# Fitting a nanobody to an acyl carrier protein

Our target is an acyl carrier protein from Clostridium, or possibly one domain of it: MNINEYNRFIKIIKEKLPPNFNNLEIKKYFTLSEDLMINSILFYSLLIDIEKNFNITFENVTMDADEYRTVGDLAQYITQLLEEEKSGVK

Our starting binder is this nanobody: QVQLVESGGGLVQPGGSLRLSCAASRSISGMDRVGWYRQAPGKERESVASHLSGDRTYYADSVKGRFTISRDNAKNTVYLQMNSLKPEDTAVYYCTTYIASLKSESWGQGTQVTVSS

A model of the two together, with the target as the first chain:
Amino acid sequence: MNINEYNRFIKIIKEKLPPNFNNLEIKKYFTLSEDLMINSILFYSLLIDIEKNFNITFENVTMDADEYRTVGDLAQYITQLLEEEKSGVK
Amino acid sequence: QVQLVESGGGLVQPGGSLRLSCAASRSISGMDRVGWYRQAPGKERESVASHLSGDRTYYADSVKGRFTISRDNAKNTVYLQMNSLKPEDTAVYYCTTYIASLKSESWGQGTQVTVSS
Repeated sequence: MNINEYNRFIKIIKEKLPPNFNNLEIKKYFTLSEDLMINSILFYSLLIDIEKNFNITFENVTMDADEYRTVGDLAQYITQLLEEEKSGVK
Repeated sequence: QVQLVESGGGLVQPGGSLRLSCAASRSISGMDRVGWYRQAPGKERESVASHLSGDRTYYADSVKGRFTISRDNAKNTVYLQMNSLKPEDTAVYYCTTYIASLKSESWGQGTQVTVSS
């Protein structure tokens, strides 16, 4: 994921956060649920927003916060999907 | 704004079946997600089933193989068929929708499902 893609990803996350988080520098080790307070409801809408922005599809299954614990975990999965689309691998 | 009205809840014996319905006030064909959440007493809401664009469906592991989400776009109605019901399925069931272009989530008021002998 290049810097422009990463900045877009962070912006989508920030849109789900309360306004008092606007100045927070989001670290890759932050947990979505505990550090960012993204519950299962927000997590689902976050994933949909990412799909639309990056024109990717999350193929596996339960869109649950427990499967993508940290910002870095989610970023890595998005990077994998973007590389698969770029290479044409199925 | 989407108004959602759930129905079909009730009291049922273990092993029984119920079908929940959710009537939407506008077309569901344009929604990015329609789905069902549940909340048992003293627990957080959890996702039960979702129907996404492209005919993708997702289920919680605890209900996989027993519950089926479907929709009828002509009737603007989402269904949850619940088979082989267990006491652990006792909860208030909520219908939900999401429209990403509007950043809009909508929820019904819920319908009680009670599985007890």

The site we will look at centres on a helical stretch of the target, with hydrophobic I41, Y44 and I48 among polar S40 and S45 and charged D49, E51 and K52. The target's E15 and K16 also belong to it, as does a loop carrying T57, F58, E59 and V61.

Every structure and effect on binding here is a computed guess, presumably a reasonable one, and nothing has been measured. Nanobody residues are numbered sequentially, without an antibody scheme. Each mutant is built on the best design so far and compared with it.

## The binder's three loops

We begin with D32Y in CDR1, S50I in CDR2, and A100M and K103R in CDR3. Predicted binding is weaker. Neither this mutant nor the starting design can be placed reliably on the target, so we have no contacts to explain it.

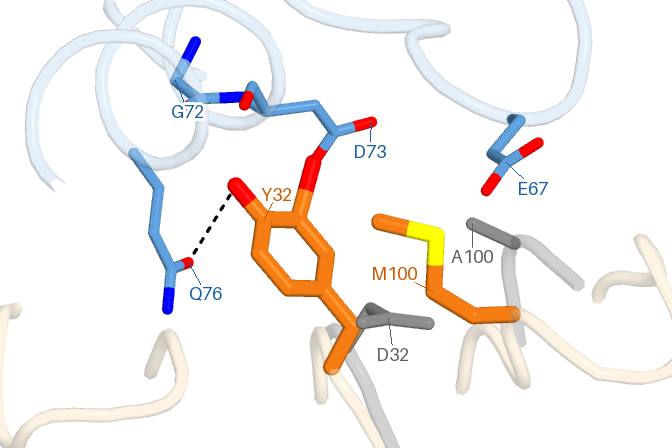
D32Y and A100M near target E67, D73 and Q76, with the old binder laid onto the new pose, old side chains gray, new ones orange and target residues blue. These views use one predicted model apiece and draw its polar contacts as dashes; only those that persist from model to model count as bonds in the text.

Next come R33W, L52I, Y58V and K103S, and predicted binding again weakens. Two positive charges go and CDR1 gains a large ring, but the pose stays uncertain.

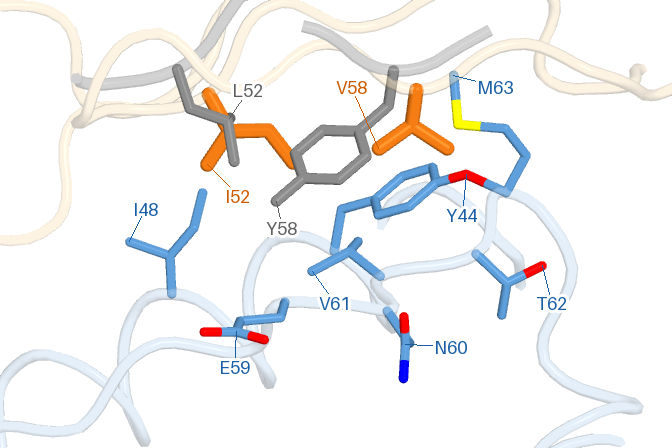
Y58V and L52I near target Y44, I48 and V61.

Changing only CDR3, with K103N and E105V, also gives weaker predicted binding. Removing these two charges brings no dependable pose.

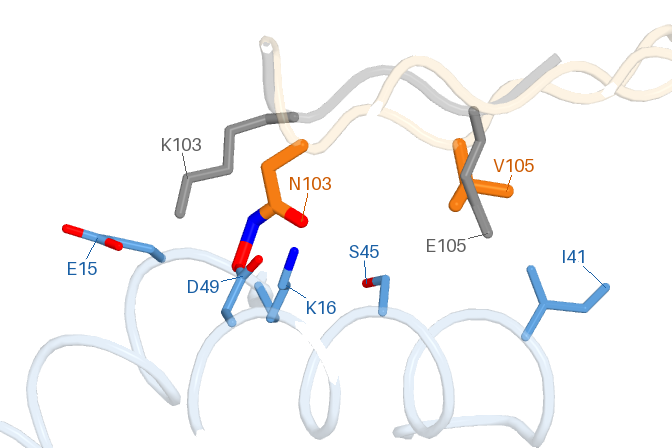
K103N and E105V near target E15, K16, I41, S45 and D49.

What about R56Y with E105R? Binding is predicted to be weaker. CDR2 loses an arginine and CDR3 gains one, with no trustworthy interface to inspect. We keep the starting design.

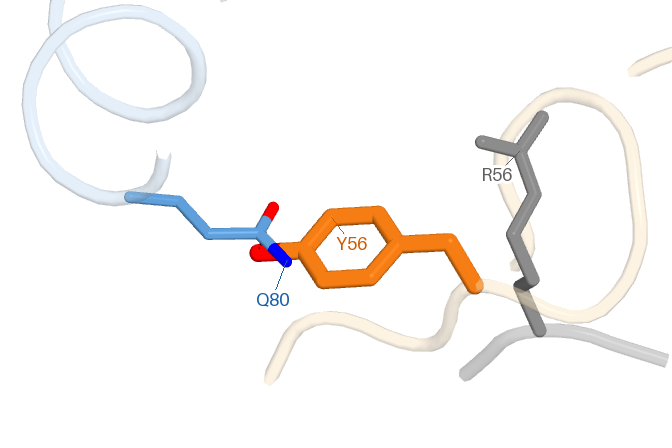
R56Y near target Q80, with the old binder laid onto the new pose.

## The surface around target Y44

Now take R33F in CDR1, with Y58A and Y59V in CDR2. Predicted binding is stronger, and we carry all three forward. A credible pose appears, with the binder's F33 against target I41, Y44 and I48. Its A58 grazes target Y44, V61 and M63, while V59 makes no lasting contact. Phenylalanine plausibly suits that hydrophobic patch better than a charged arginine, though the three substitutions share the credit.

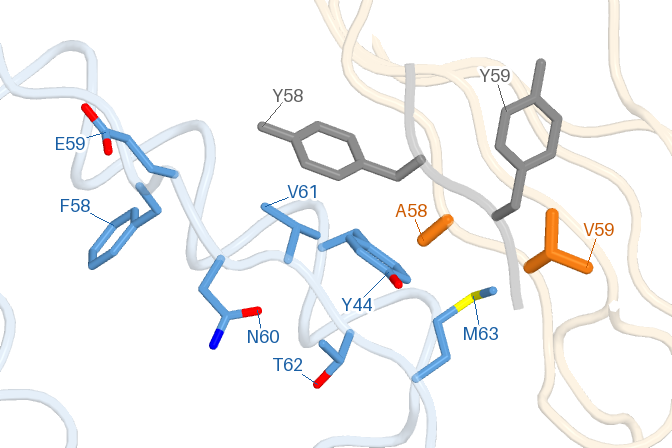
Y58A and Y59V near target Y44 and the loop from F58 to M63.

On that background, F33Y, R56G, A58Y and L102E make predicted binding much weaker. The pose becomes uncertain again. In the parent, the binder's R56 forms a salt bridge with target E51, rests on target T57 and hydrogen-bonds to the backbone of target F58. Glycine has no side chain to do this, which is one possible cause among several.

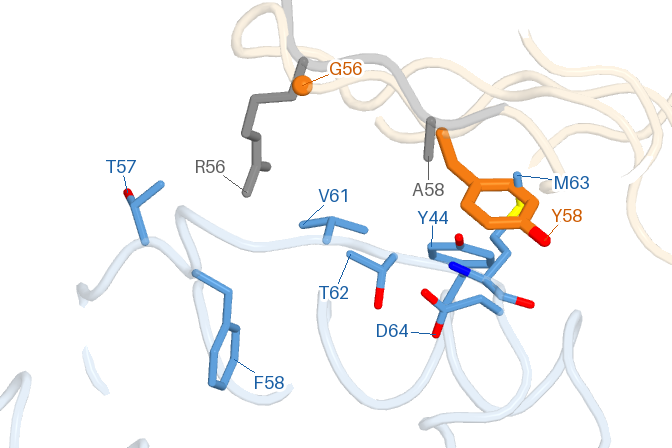
A58Y and R56G laid onto the earlier pose, near target Y44, T57, F58 and V61.

With S50M and E105F, predicted binding strengthens, and both stay. Serine 50 only brushes target Y44, whereas the longer methionine packs against it. Glutamate 105 touches target I41, and phenylalanine reaches both I41 and S45. Elsewhere, the binder's F33 trades target I48 for S45, and its S47 backbone gains a hydrogen bond to target S40. Added nonpolar packing seems to outweigh the losses, which include a salt bridge from binder K103 to target D49.

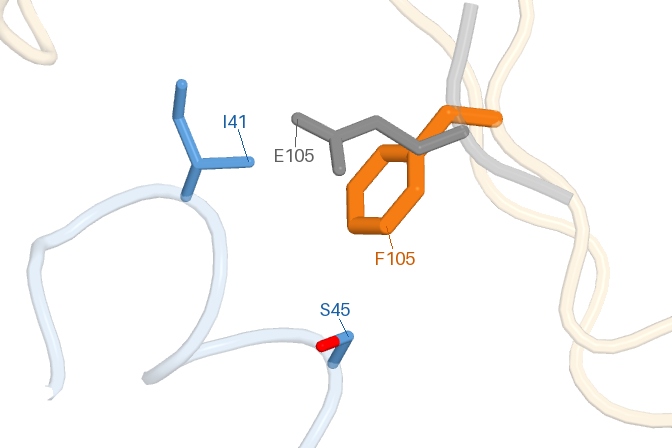
E105F beside target I41 and S45.

## Binder position 33 and its neighbours

Pairing F33Y with Y98R leaves predicted binding far weaker. The new Y33 still lies on the hydrophobic patch, so consider CDR3. There, Y98 hydrogen-bonds to target K16 and D49 and lies along S45, I48 and D49. Arginine makes a salt bridge to target D49 and a hydrogen bond to S45, but brings its positive charge close to target K16 and K52. Repulsion and lost ring packing may cost more than the bridge earns.

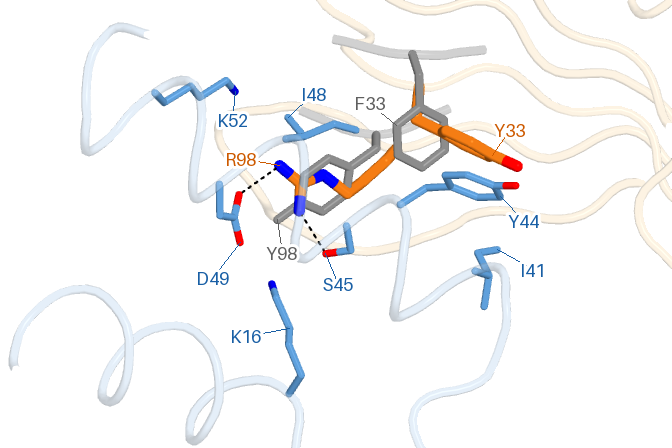
Y98R and F33Y near target K16, Y44, I48, D49 and K52.

Combine F33Y with R56E instead, and binding is again predicted to be much weaker. No reliable pose remains. Glutamate would face the negative target E51 that arginine pairs with, although the added hydroxyl at binder position 33 may also hurt.

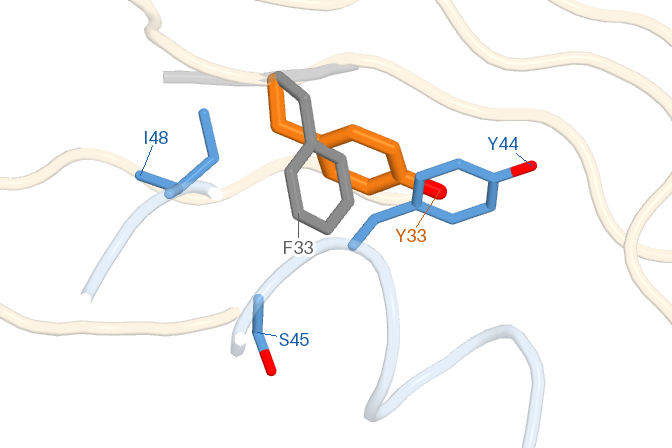
F33Y laid onto the earlier pose, near target Y44, S45 and I48.

Here is a single substitution, F33L. It strengthens predicted binding and joins the best design so far. Phenylalanine contacts target Y44 and S45, while leucine contacts Y44 and I48, and the binder's L52 lets go of I48. Leucine's branched, nonpolar tip perhaps fits better between these two hydrophobic residues.

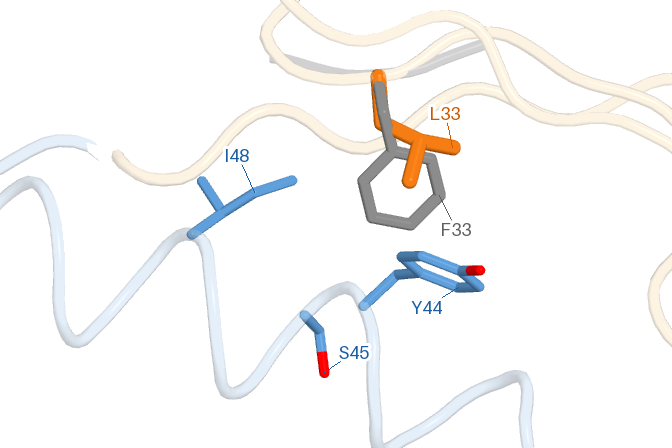
F33L beside target Y44, S45 and I48.

The mutant carrying L33F, A58Y and S104R has far weaker predicted binding. F33 returns to its previous contacts, and R104 finds no steady partner. Y58 keeps alanine's contacts with target Y44 and V61 and adds T62. This undoes the leucine gain, but the contacts do not explain so large a drop.

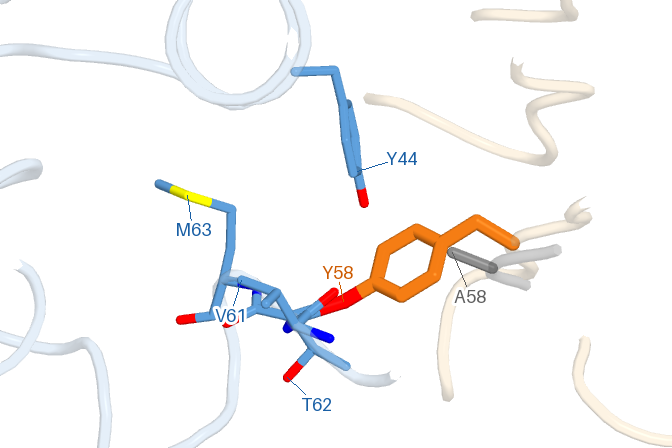
A58Y near target Y44, V61, T62 and M63.

For D32E, L33I, L52N and Y98H together, predicted binding is much weaker too. The pose is unresolved, so we reason from the parent. Asparagine puts a polar group where L52 meets target V61, and histidine may be too short to reproduce Y98's hydrogen bonds.

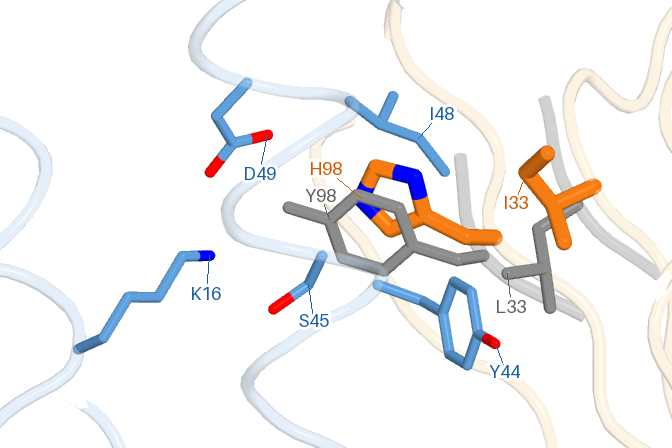
Y98H and L33I laid onto the earlier pose, near target K16, Y44, I48 and D49.

Then we have L33F, D55G, T57Q and F105V. Predicted binding comes out stronger, and all four are kept. F33 now covers target I41, Y44 and S45, and the smaller V105 holds I41 but gives up S45. Binder position 55 still has no steady contact, and position 57 still only skims target V61. In the framework, Y37 moves its hydrogen bond from the backbone of target S40 to the side chain. Valine may leave room for the ring at 33, but we cannot separate the four effects.

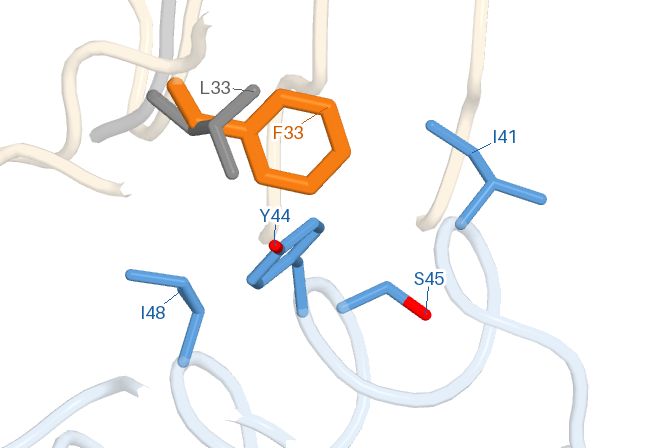
L33F beside target I41, Y44, S45 and I48.

## Around target D49, E51 and K52

D32N, F33Y and M50S give much weaker predicted binding, with no dependable pose. The binder's D32 normally rests on target I48 and pairs with K52, and neutral asparagine cannot form that salt bridge. Serine would also shrink the contact that M50 makes with target Y44.

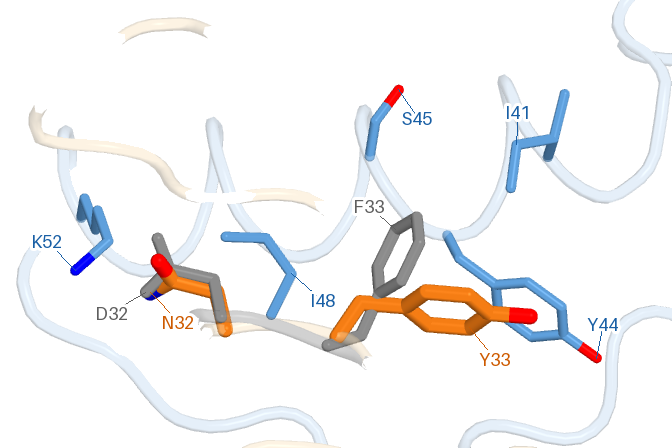
F33Y and D32N laid onto the earlier pose, near target Y44, I48 and K52.

With M50N, L52I and Y98W, predicted binding weakens sharply. The placement is uncertain, but both CDR2 substitutions alter side chains that lie against target Y44. Tryptophan, although aromatic, is bulkier than Y98 and lacks its hydroxyl.

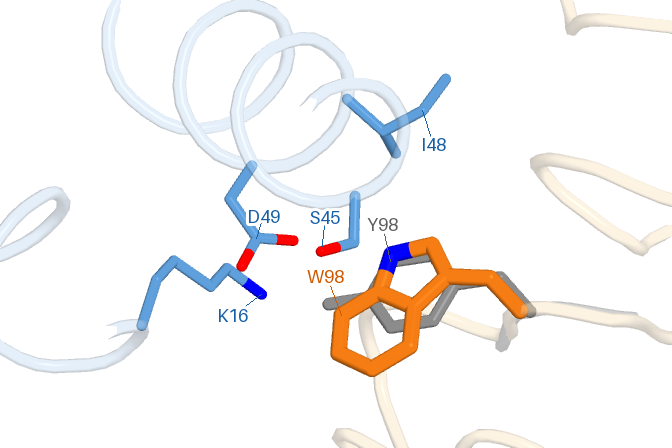
Y98W laid onto the earlier pose, near target K16, S45, I48 and D49.

What happens with D32N and Y98F? Predicted binding is far weaker, and the pose becomes unreliable. The shapes hardly change, yet the binder loses the charge that pairs with target K52 and the hydroxyl suited to target K16 and D49. That suggests at least one of these polar groups matters greatly.

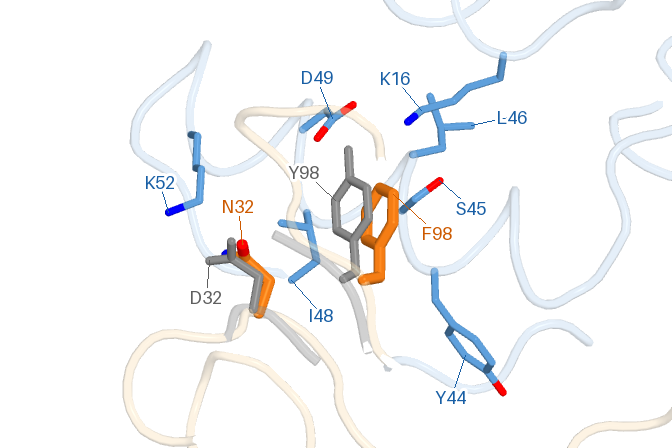
Y98F and D32N laid onto the earlier pose, near target K16, D49 and K52.

F33W, M50T, Y98I and A100S also yield much weaker predicted binding. Without a credible pose, we can only suspect crowding at 33, lost hydrogen bonds at 98, or poorer packing where M50 meets target Y44 and A100 meets target K52.

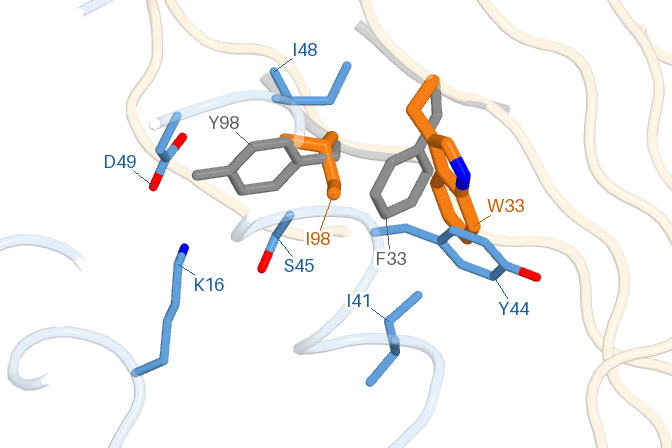
Y98I and F33W laid onto the earlier pose, near target K16, I41, Y44 and D49.

Take F33I with R56V, and predicted binding is far weaker. Isoleucine keeps phenylalanine's partners and adds target I48. Valine still touches target V61 but loses arginine's salt bridge to E51 and its hydrogen bond to the F58 backbone. Those losses are a likely cause, though packing also shifts at the binder's L52 and Y98.

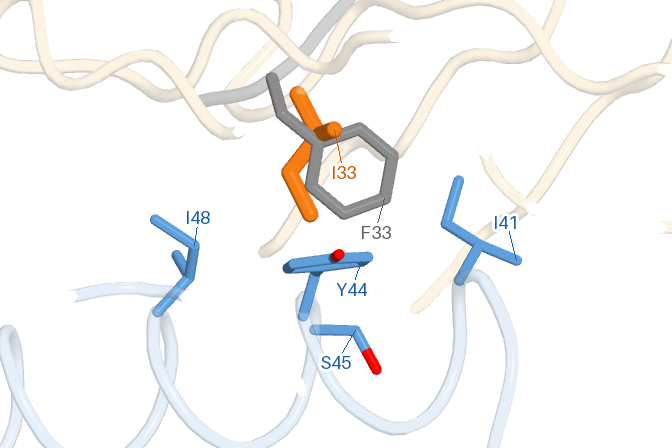
F33I beside target I41, Y44, S45 and I48.

## The whole interface

The best design overall carries R33F, S50M, D55G, T57Q, Y58A, Y59V and E105V. Its predicted binding is much stronger than the starting design's, and its interface is modelled with confidence.

Here is its sequence: QVQLVESGGGLVQPGGSLRLSCAASRSISGMDFVGWYRQAPGKERESVAMHLSGGRQAVADSVKGRFTISRDNAKNTVYLQMNSLKPEDTAVYYCTTYIASLKSVSWGQGTQVTVSS

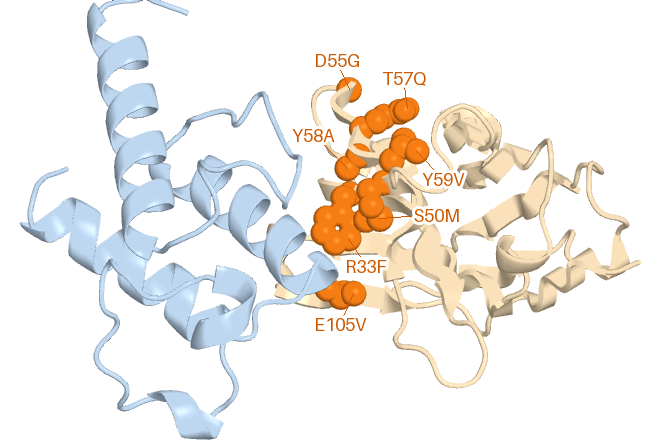
The final complex, with the target pale blue, the binder pale orange and side chains that differ from the start as orange spheres.

So what does this target want? The predictions favor nonpolar cover over its I41, Y44 and V61, supplied by the binder's F33, M50, L52, A58 and V105, along with framework Y37 and W107. Position 33 takes phenylalanine or leucine, apparently depending on its neighbours.

Around that core, they favor matched polar partners: aspartate at 32 for target K52, arginine at 56 for target E51 and the F58 backbone, and tyrosine at 98 for target K16 and D49. The binder's K103 also pairs with target E15.

They argue against replacing D32, R56 or Y98, against tyrosine at 33 or 58, against short polar side chains at 50, and against placing like charges together. These warnings all come from mutants with several substitutions, so each remains an inference.